Fitting a nanobody to a helical surface

How can a binder grip a surface that is mostly helix, with small alanines lying among polar and charged side chains? An alanine offers only a methyl group to pack against, and a helix uses most of its backbone hydrogen bonds internally. This is the problem posed by our site on a putative pterin-4-alpha-carbinolamine dehydratase from Pseudomonadota.

Target sequence: MIHKLTSEERATQIAALHGWQAATGRDAIQRQFKFADFNEAFGFMTRVAIKAQEMDHHPEWFNVYDKVEITLSTHEANGVTERDIRLAAFIDSITA

Starting nanobody: EVQLVESGGGLVQAGGSLRLSCVASGIILAHDTLAWYRQPPGNERDWVATIPAKYIRYADSVKGRFTVSRDNAKNTLYLQMNSLEPEDTATYYCWDINNGIWGQGTLVTVSS

Predicted complex (target, then binder):
Amino acid sequence: MIHKLTSEERATQIAALHGWQAATGRDAIQRQFKFADFNEAFGFMTRVAIKAQEMDHHPEWFNVYDKVEITLSTHEANGVTERDIRLAAFIDSITA
Amino acid sequence: EVQLVESGGGLVQAGGSLRLSCVASGIILAHDTLAWYRQPPGNERDWVATIPAKYIRYADSVKGRFTVSRDNAKNTLYLQMNSLEPEDTATYYCWDINNGIWGQGTLVTVSS
């Protein structure tokens, strides 16, 4: 059921996304975000968390004050799947 | 049941214009991240444009010539292609990234 994208499929599909890059040395995609302040960063993370729970697909992420780093990969596939692309697209839709 | 259908492709002379449509059924496109891709004969699919809620982005090769838009009332994504060049010849696909659905494609041929 869960299909791990080939490197070619991953590169092609992340081209449509904003600011996502293949992680070096790992089958994952990453994007860094900077907000005006902590309230904006945390509000963004809250919206992502709600969507992630709805999808039952959760990011690996890190936050310091106005900065957020998100890494997406599908653990059971040991790589990037359509679930990661779909969550990334949602994140793009709520990000400046 | 759920599908995206592209239309509007055809043969056009260089310098001409075409408008492509992508009509969805079984899903609602409003609020989704939507993209156009194209696959030149014998090549891989290349990204053309993405329409998110805030910024529309275009591949450098089409910027200034192509315009993407959506009509949520008609559940339709559009690609207006102007100043067409022979290198724009490809099968054009729409993609609803949020739902993971691709269309079947519409062929655009630009003659010199």
């Amino acid at each position: 059921m869960i299909h791990k994208l080939t490197s070619e499929e991953r590169a092609t599909q992340i081209a449509a996304l904003h600011g996502w890059q293949a992680a070096t040395g790992r089958d994952a995609i990453q994007r860094q975000f900077k907000f005006a302040d902590f309230n904006e960063a945390f509000g963004f993370m809250t919206r992502v968390a709600i969507k992630a729970q709805e999808m039952d697909h959760h990011p690996e992420w890190f936050n310091v004050y106005d900065k957020v780093e998100i890494t997406l990969s599908t653990h059971e596939a040991n790589g990037v799947t359509e679930r990661d692309i779909r969550l990334a697209a949602f994140i793009d839709s709520i990000t400046a | 049941e759920v599908q995206l259908v592209e239309s509007g492709g055809g043969l056009v002379q260089a310098g001409g214009s075409l408008r492509l449509s992508c009509v969805a059924s079984g899903i609602i496109l409003a609020h989704d991240t939507l993209a156009w891709y194209r696959q030149p004969p014998g090549n891989e699919r290349d990204w053309v444009a993405t329409i998110p809620a805030k910024y529309i982005r275009y591949a450098d090769s089409v910027k200034g010539r192509f315009t993407v838009s959506r009509d949520n009332a008609k559940n339709t994504l559009y690609l207006q292609m102007n100043s067409l060049e022979p290198e724009d010849t490809a099968t054009y696909y729409c993609w609803d990234i949020n739902n993971g659905i691709w269309g079947q494609g519409t062929l655009v041929t630009v003659s010199s």

Numbering runs sequentially along each chain and follows no antibody scheme. All structures and binding outcomes here are predictions, with no measured affinities behind them. Each mutant is compared with the template, the best design so far, which is replaced only when a mutant improves on it.

What happens with Trp95→Leu, in the binder's CDR3? The model finds this mutant far less likely to bind. Tryptophan lies against the target's Gln13 and Ile85, whereas with leucine no reliable complex emerges. Leucine is also hydrophobic, but probably too small to replace the broad ring between these helices.

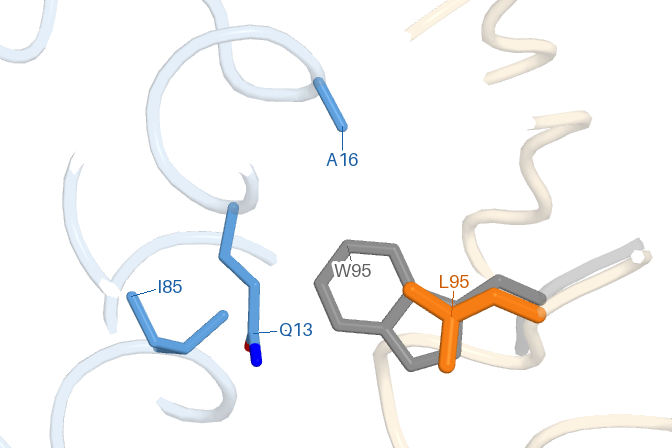
Trp95→Leu beside the target's Gln13, Ala16 and Ile85, with the old side chain gray, the new one orange and target residues blue. The close-ups each come from a single predicted structure, whose polar contacts are dashed; the text counts only contacts that most of the models share.

How does Tyr55→Ser, in CDR2, compare? The predicted chance of binding is about the same. Neither residue keeps in touch with the target, so removing the ring appears to cost nothing here.

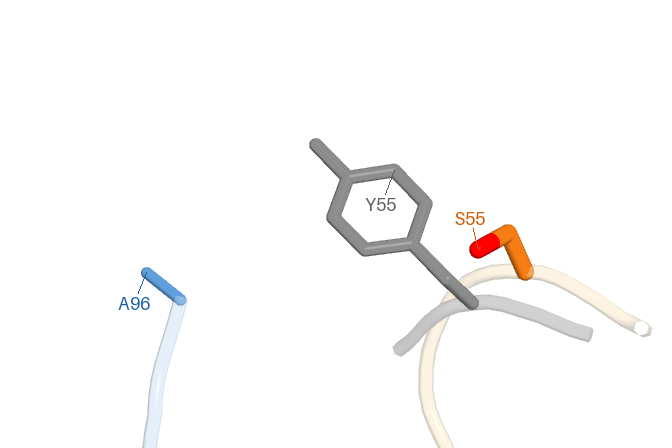
Tyr55→Ser near the target's Ala96.

What does a positive charge do in CDR1, with Ala30→Arg? By the model, binding is about as likely as before. Alanine has no lasting contact with the target, and even the long arginine finds no partner.

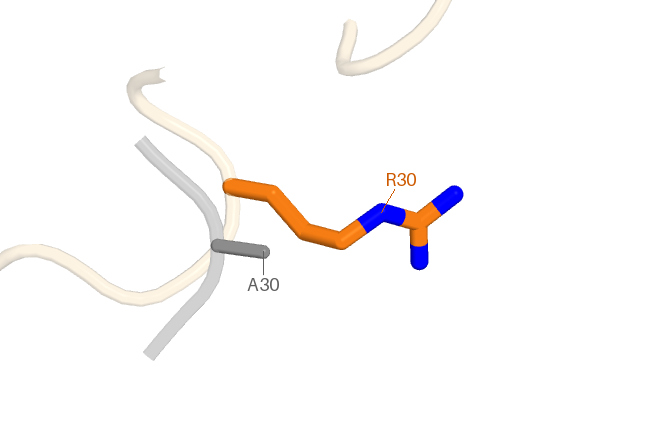
Ala30→Arg, with no target residue close enough to be drawn.

And a negative charge in CDR2, with Thr50→Asp? Binding becomes much less likely in the prediction. Threonine hydrogen-bonds to the backbone of the target's Ala16, and the mutant has no dependable docking. A plausible reason is that a hydroxyl can donate a hydrogen bond to a carbonyl, while a charged aspartate cannot and is costly to bury.

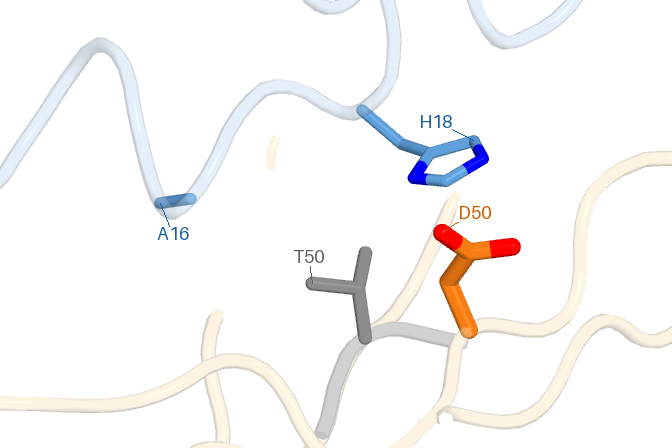
Thr50→Asp beside the target's Ala16 and His18.

What does the same charge do as Tyr55→Asp? The model sees little difference. Like the tyrosine, this aspartate makes no steady contact, so its charge can presumably stay in water. The original design remains the template.

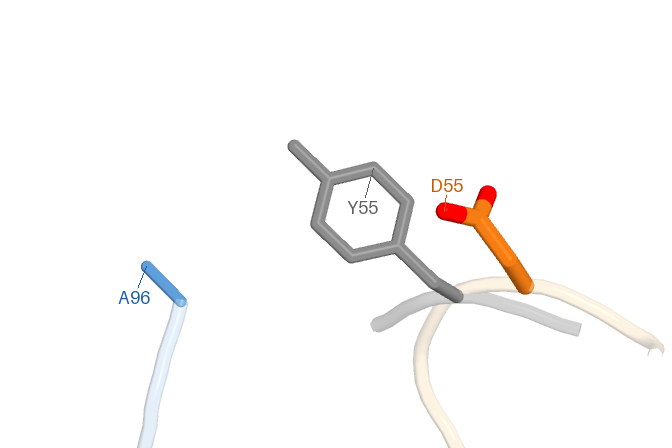
Tyr55→Asp near the target's Ala96.

What follows from Pro52→Val, also in CDR2? This mutant is more likely to bind, by the model, and becomes the template. Proline has no persistent contact, but valine rests on the target's Asp92, Ser93 and Ala96. The binder's Thr33 and Asn98 now meet the target's Ala89, and its Ile97 meets Ile85. In exchange, the binder's Lys54 leaves the target's Ala96, and its Arg57 loses a hydrogen bond to Ala16. Valine may help both by adding nonpolar contact and by freeing the loop from proline's ring.

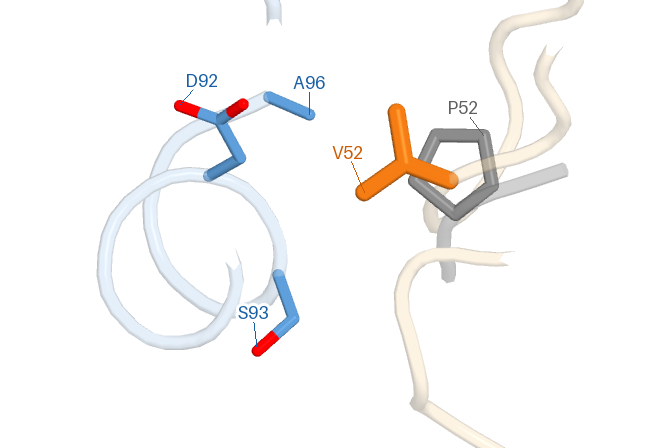
Pro52→Val beside the target's Asp92, Ser93 and Ala96.

On this template, what comes of Tyr55→Lys? The computed outlook hardly moves. Tyrosine now leans on the target's Ala96, which lysine only grazes, while the binder's Arg57 regains its bond to the target's Ala16. Either these shifts are minor or they cancel.

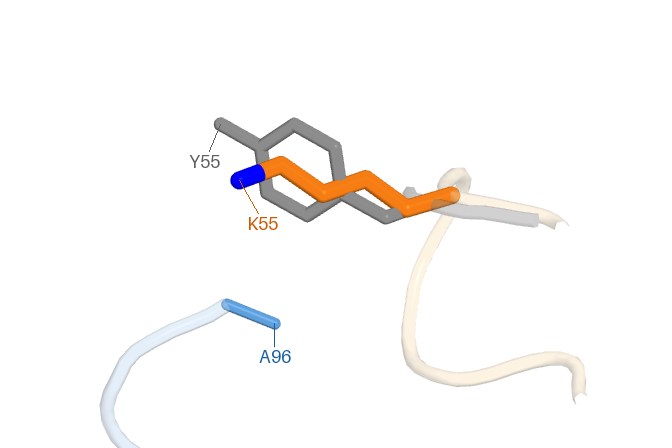
Tyr55→Lys near the target's Ala96.

How does a charge reversal in CDR2, Arg57→Glu, turn out? The mutant is far less likely to bind, according to the model. Arginine hydrogen-bonds to the backbone of the target's Ala15 and Leu17, where a helix gives way to a loop, and with glutamate the complex cannot be placed confidently. Helix ends of this kind expose carbonyl oxygens, which should welcome a positive donor and repel a carboxylate.

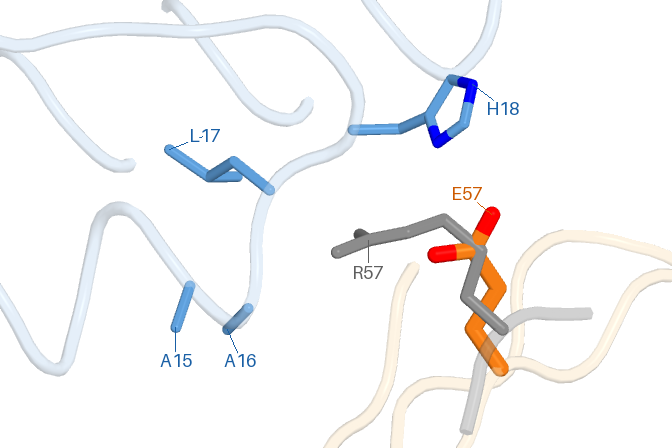
Arg57→Glu beside the target's Ala15, Ala16, Leu17 and His18.

What about Ala35→Ile in CDR1 together with Tyr55→Ile? The predicted likelihood of binding falls sharply. In the template, the binder's Ala35 just brushes the target's Ala16 and its Tyr55 rests on Ala96; the mutant has no convincing pose. Crowding at position 35 is a reasonable suspicion, since position 55 has been tolerant, but neither change is tested alone.

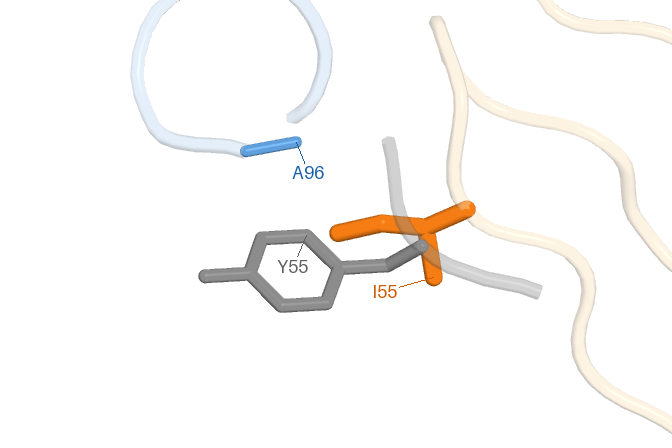
Tyr55→Ile near the target's Ala96.

Where does Asn98→Val, in CDR3, lead? It leaves the modelled chance of binding roughly level. Both residues touch the target's Ala89 and use their own backbone to hydrogen-bond to its Arg86, so that bond does not need the asparagine side chain. Valine adds contact with the target's Phe90, but the binder's Ile97 slips off Leu17. The template stays.

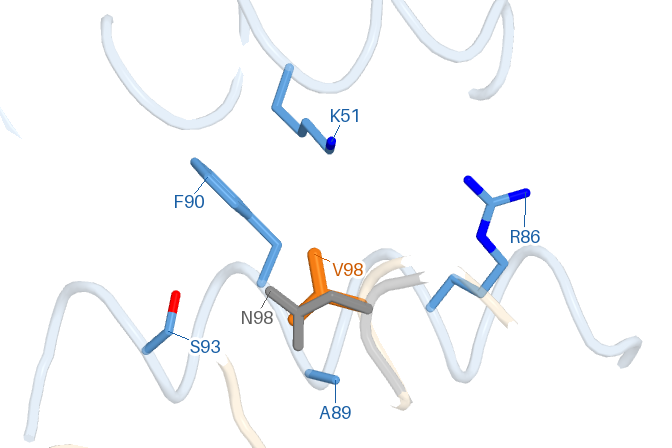
Asn98→Val beside the target's Arg86, Ala89, Phe90 and Ser93.

What if a hydroxyl becomes a methyl in CDR1, with Thr33→Val? The model rates this mutant more likely to bind, making it the template. Threonine touches the target's Ala89 and hydrogen-bonds to its backbone. Valine gives up the bond but lies against both Ala89 and Ser93, and the binder's Arg57 recovers its bond to the target's Ala16. A carbonyl within a helix already has a partner, so a hydroxyl may earn too little there to repay leaving water.

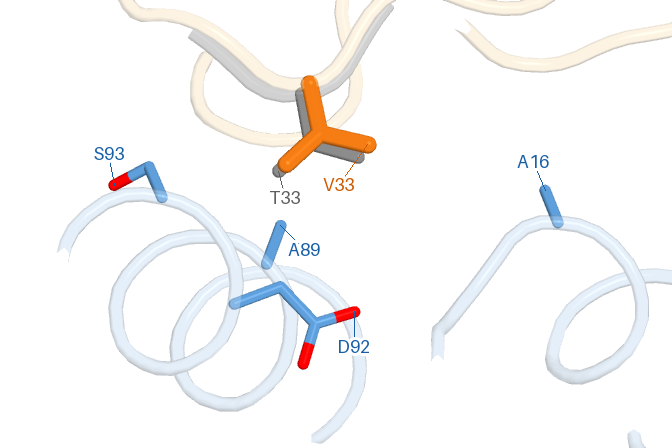
Thr33→Val beside the target's Ala16, Ala89, Asp92 and Ser93.

How do Ala53→Arg in CDR2 and Ile97→Val in CDR3 fare together? Binding is predicted to be more likely, and both enter the template. Alanine scarcely reaches the target's Ala96, whereas arginine hydrogen-bonds to the backbone of its Ser93. The shorter residue at 97 keeps the target's Ala89 but lets go of Leu17. Meanwhile the binder's Trp95 gains the target's Ala16, and its Val33 loses Ser93. A new bond and a closer fit could each contribute, and the pair does not separate them.

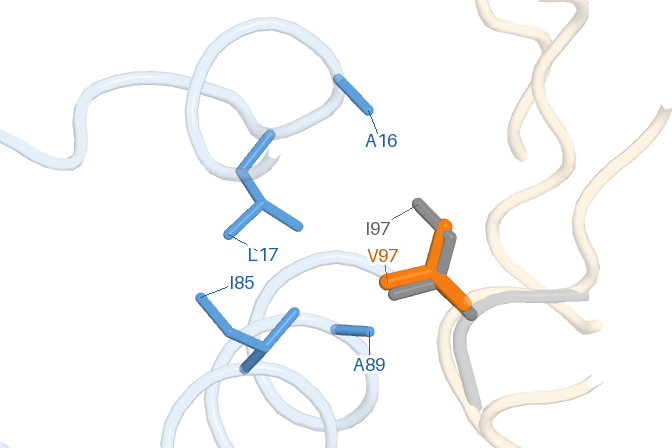
Ile97→Val beside the target's Ala16, Leu17, Ile85 and Ala89.

What does a large ring do in CDR3, with Gly100→Trp? By the model, it makes no real difference. Glycine hardly meets the target's Arg86, while tryptophan spreads over Gln13, Glu82, Ile85 and Arg86. However, the binder's Trp95 loses the target's Ile85, and its Arg57 loses the bond to Ala16. The added surface seems to come at the expense of existing contacts, and the glycine is retained.

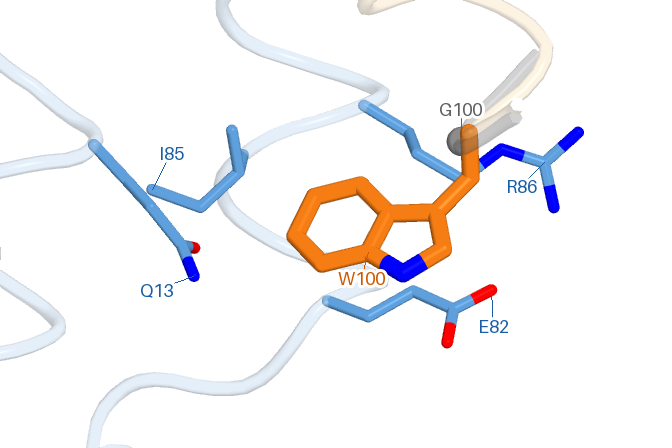
Gly100→Trp beside the target's Gln13, Glu82, Ile85 and Arg86.

How about a different ring in CDR2, Tyr55→His? The mutant is about as likely to bind as the template in the prediction. Both rings sit on the target's Ala96, a contact that apparently needs no particular ring size.

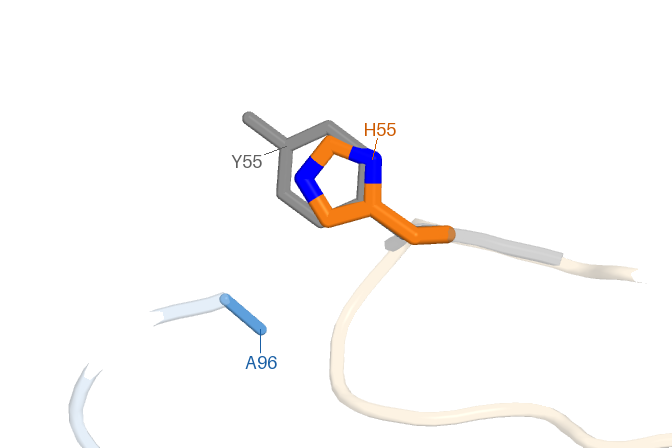
Tyr55→His near the target's Ala96.

What is the effect of Asn98→Ile? The model makes binding far less likely. Locally, isoleucine behaves as valine did, keeping the backbone bond to the target's Arg86 and the contact with Ala89 while adding Phe90. Farther away, the binder's framework residue Tyr37 loses its backbone bond to the target's Thr12 and its packing on Thr12 and Ala16, bonding to Gln13 instead. The binder's Trp47 picks up the target's Thr12, and its Val52 picks up Asp92. The extra carbon may shift the whole nanobody, though valine was tried on an earlier template and the local contacts do not explain the gap.

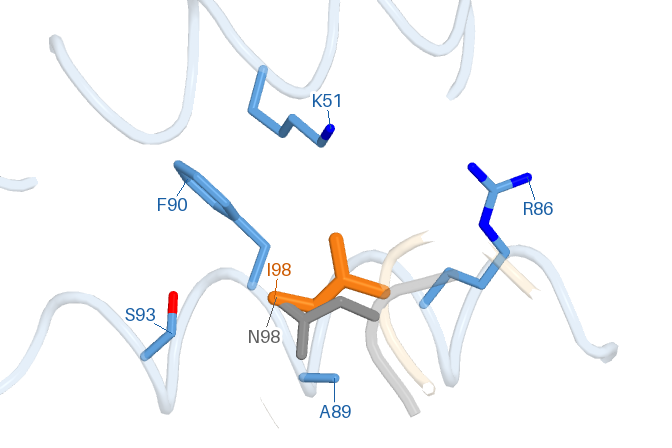
Asn98→Ile beside the target's Arg86, Ala89, Phe90 and Ser93.

What results from pairing Val33→Thr with Tyr55→Ser? This mutant is less likely to bind, by the model. Threonine keeps contact with the target's Ala89 and restores the bond to its backbone, while serine all but loses Ala96. The earlier single changes point toward position 33, but serine was tested before Tyr55 touched the target, so both may share the cost.

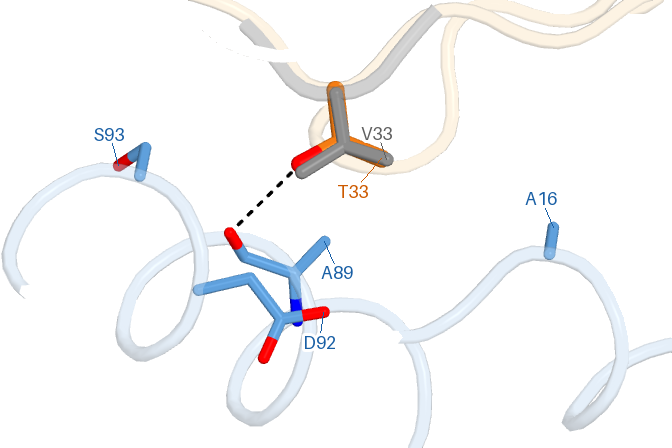
Val33→Thr beside the target's Ala16, Ala89, Asp92 and Ser93.

What does an aromatic side chain do as Arg57→Trp? The computed chance of binding drops steeply. Arginine's bonds to the backbone of the target's Ala15, Ala16 and Leu17 give way to a complex with no trustworthy pose. Tryptophan is not acidic, so repulsion cannot explain both substitutions here. More likely, neither replaces arginine's flexible reach and fan of donors.

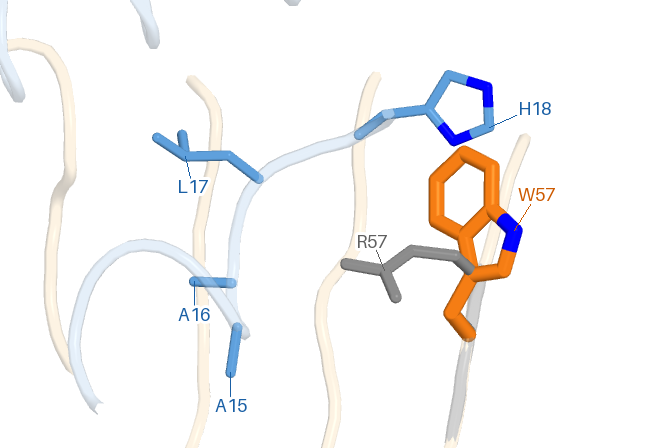
Arg57→Trp laid onto the template's pose, beside the target's Ala15, Ala16, Leu17 and His18.

And if only a hydroxyl is removed, with Tyr55→Phe? The prediction is essentially unchanged. Phenylalanine rests on the target's Ala96 just as tyrosine does, suggesting that the hydroxyl contributes little.

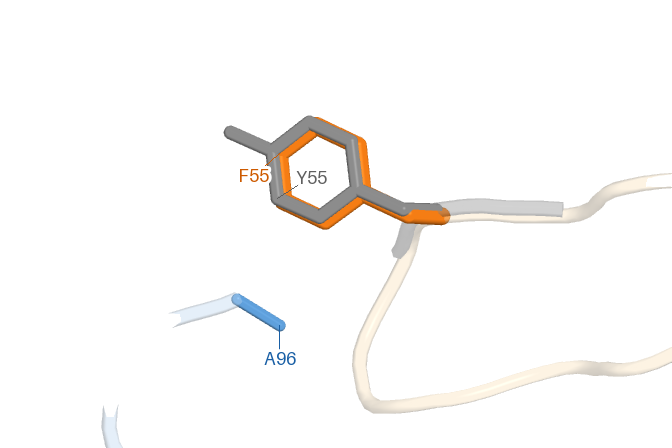
Tyr55→Phe near the target's Ala96.

What comes of Arg53→Tyr, in CDR2? The model judges the mutant less likely to bind. The hydrogen bond to the backbone of the target's Ser93 is traded for packing on its Ala96. Near the end of this helix, a positive donor seems to be worth more than a ring.

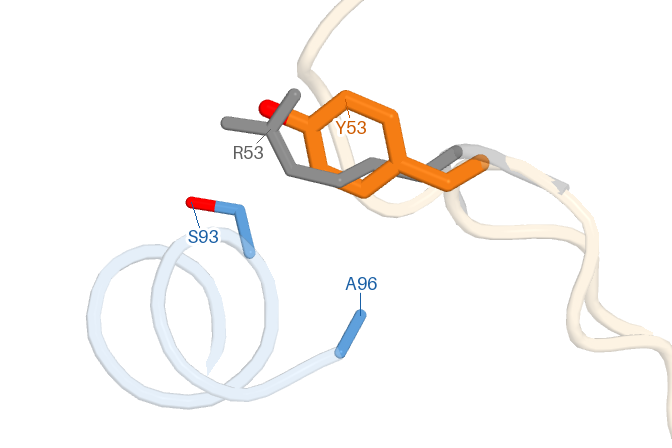
Arg53→Tyr beside the target's Ser93 and Ala96.

The best design is therefore the template carrying Thr33→Val, Pro52→Val, Ala53→Arg and Ile97→Val. By the model it is far more likely to bind than the starting nanobody, and its interface is predicted with confidence.

Final sequence: EVQLVESGGGLVQAGGSLRLSCVASGIILAHDVLAWYRQPPGNERDWVATIVRKYIRYADSVKGRFTVSRDNAKNTLYLQMNSLEPEDTATYYCWDVNNGIWGQGTLVTVSS

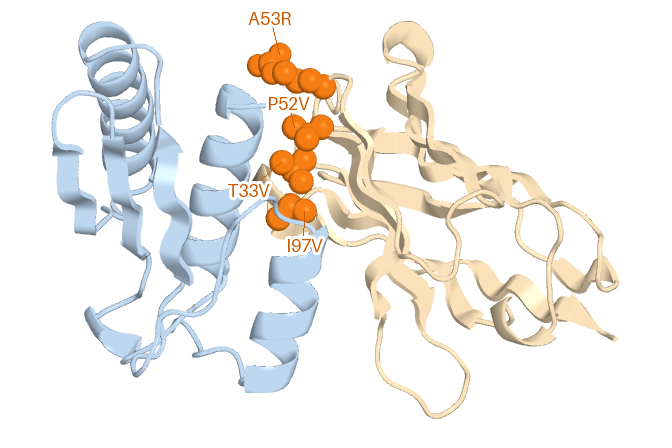
The final complex, with the target pale blue, the binder pale orange and side chains that differ from the start as orange spheres.

So what does this target want? The predictions favor hydrogen-bond donors where its helices end: the binder's Arg57 at the backbone of the target's Ala15 to Leu17, Thr50 at Ala16, and Arg53 at Ser93. Along the helices they favor fitted nonpolar side chains, with the binder's broad Trp95 over the target's Gln13, Ala16 and Ile85, Val33 on Ala89, and Val52 on Ser93 and Ala96. The binder's Val97 also meets the target's Ala89, though its own benefit is not isolated, and the backbone of its Asn98 holds Arg86. Framework residues Tyr37 and Trp47 cover the target's Thr12, Ala15 and Ala16 between them, but are never varied.

The predictions argue against acids at binder positions 50 and 57, rings in place of the arginines at 53 and 57, leucine at 95, isoleucine at 98 and, less certainly, bulk at 35. Position 55 accepts varied side chains, and the changes tried at 30 and 100 bring no predicted gain. Added contact appears to pay only when it leaves the main anchors in place.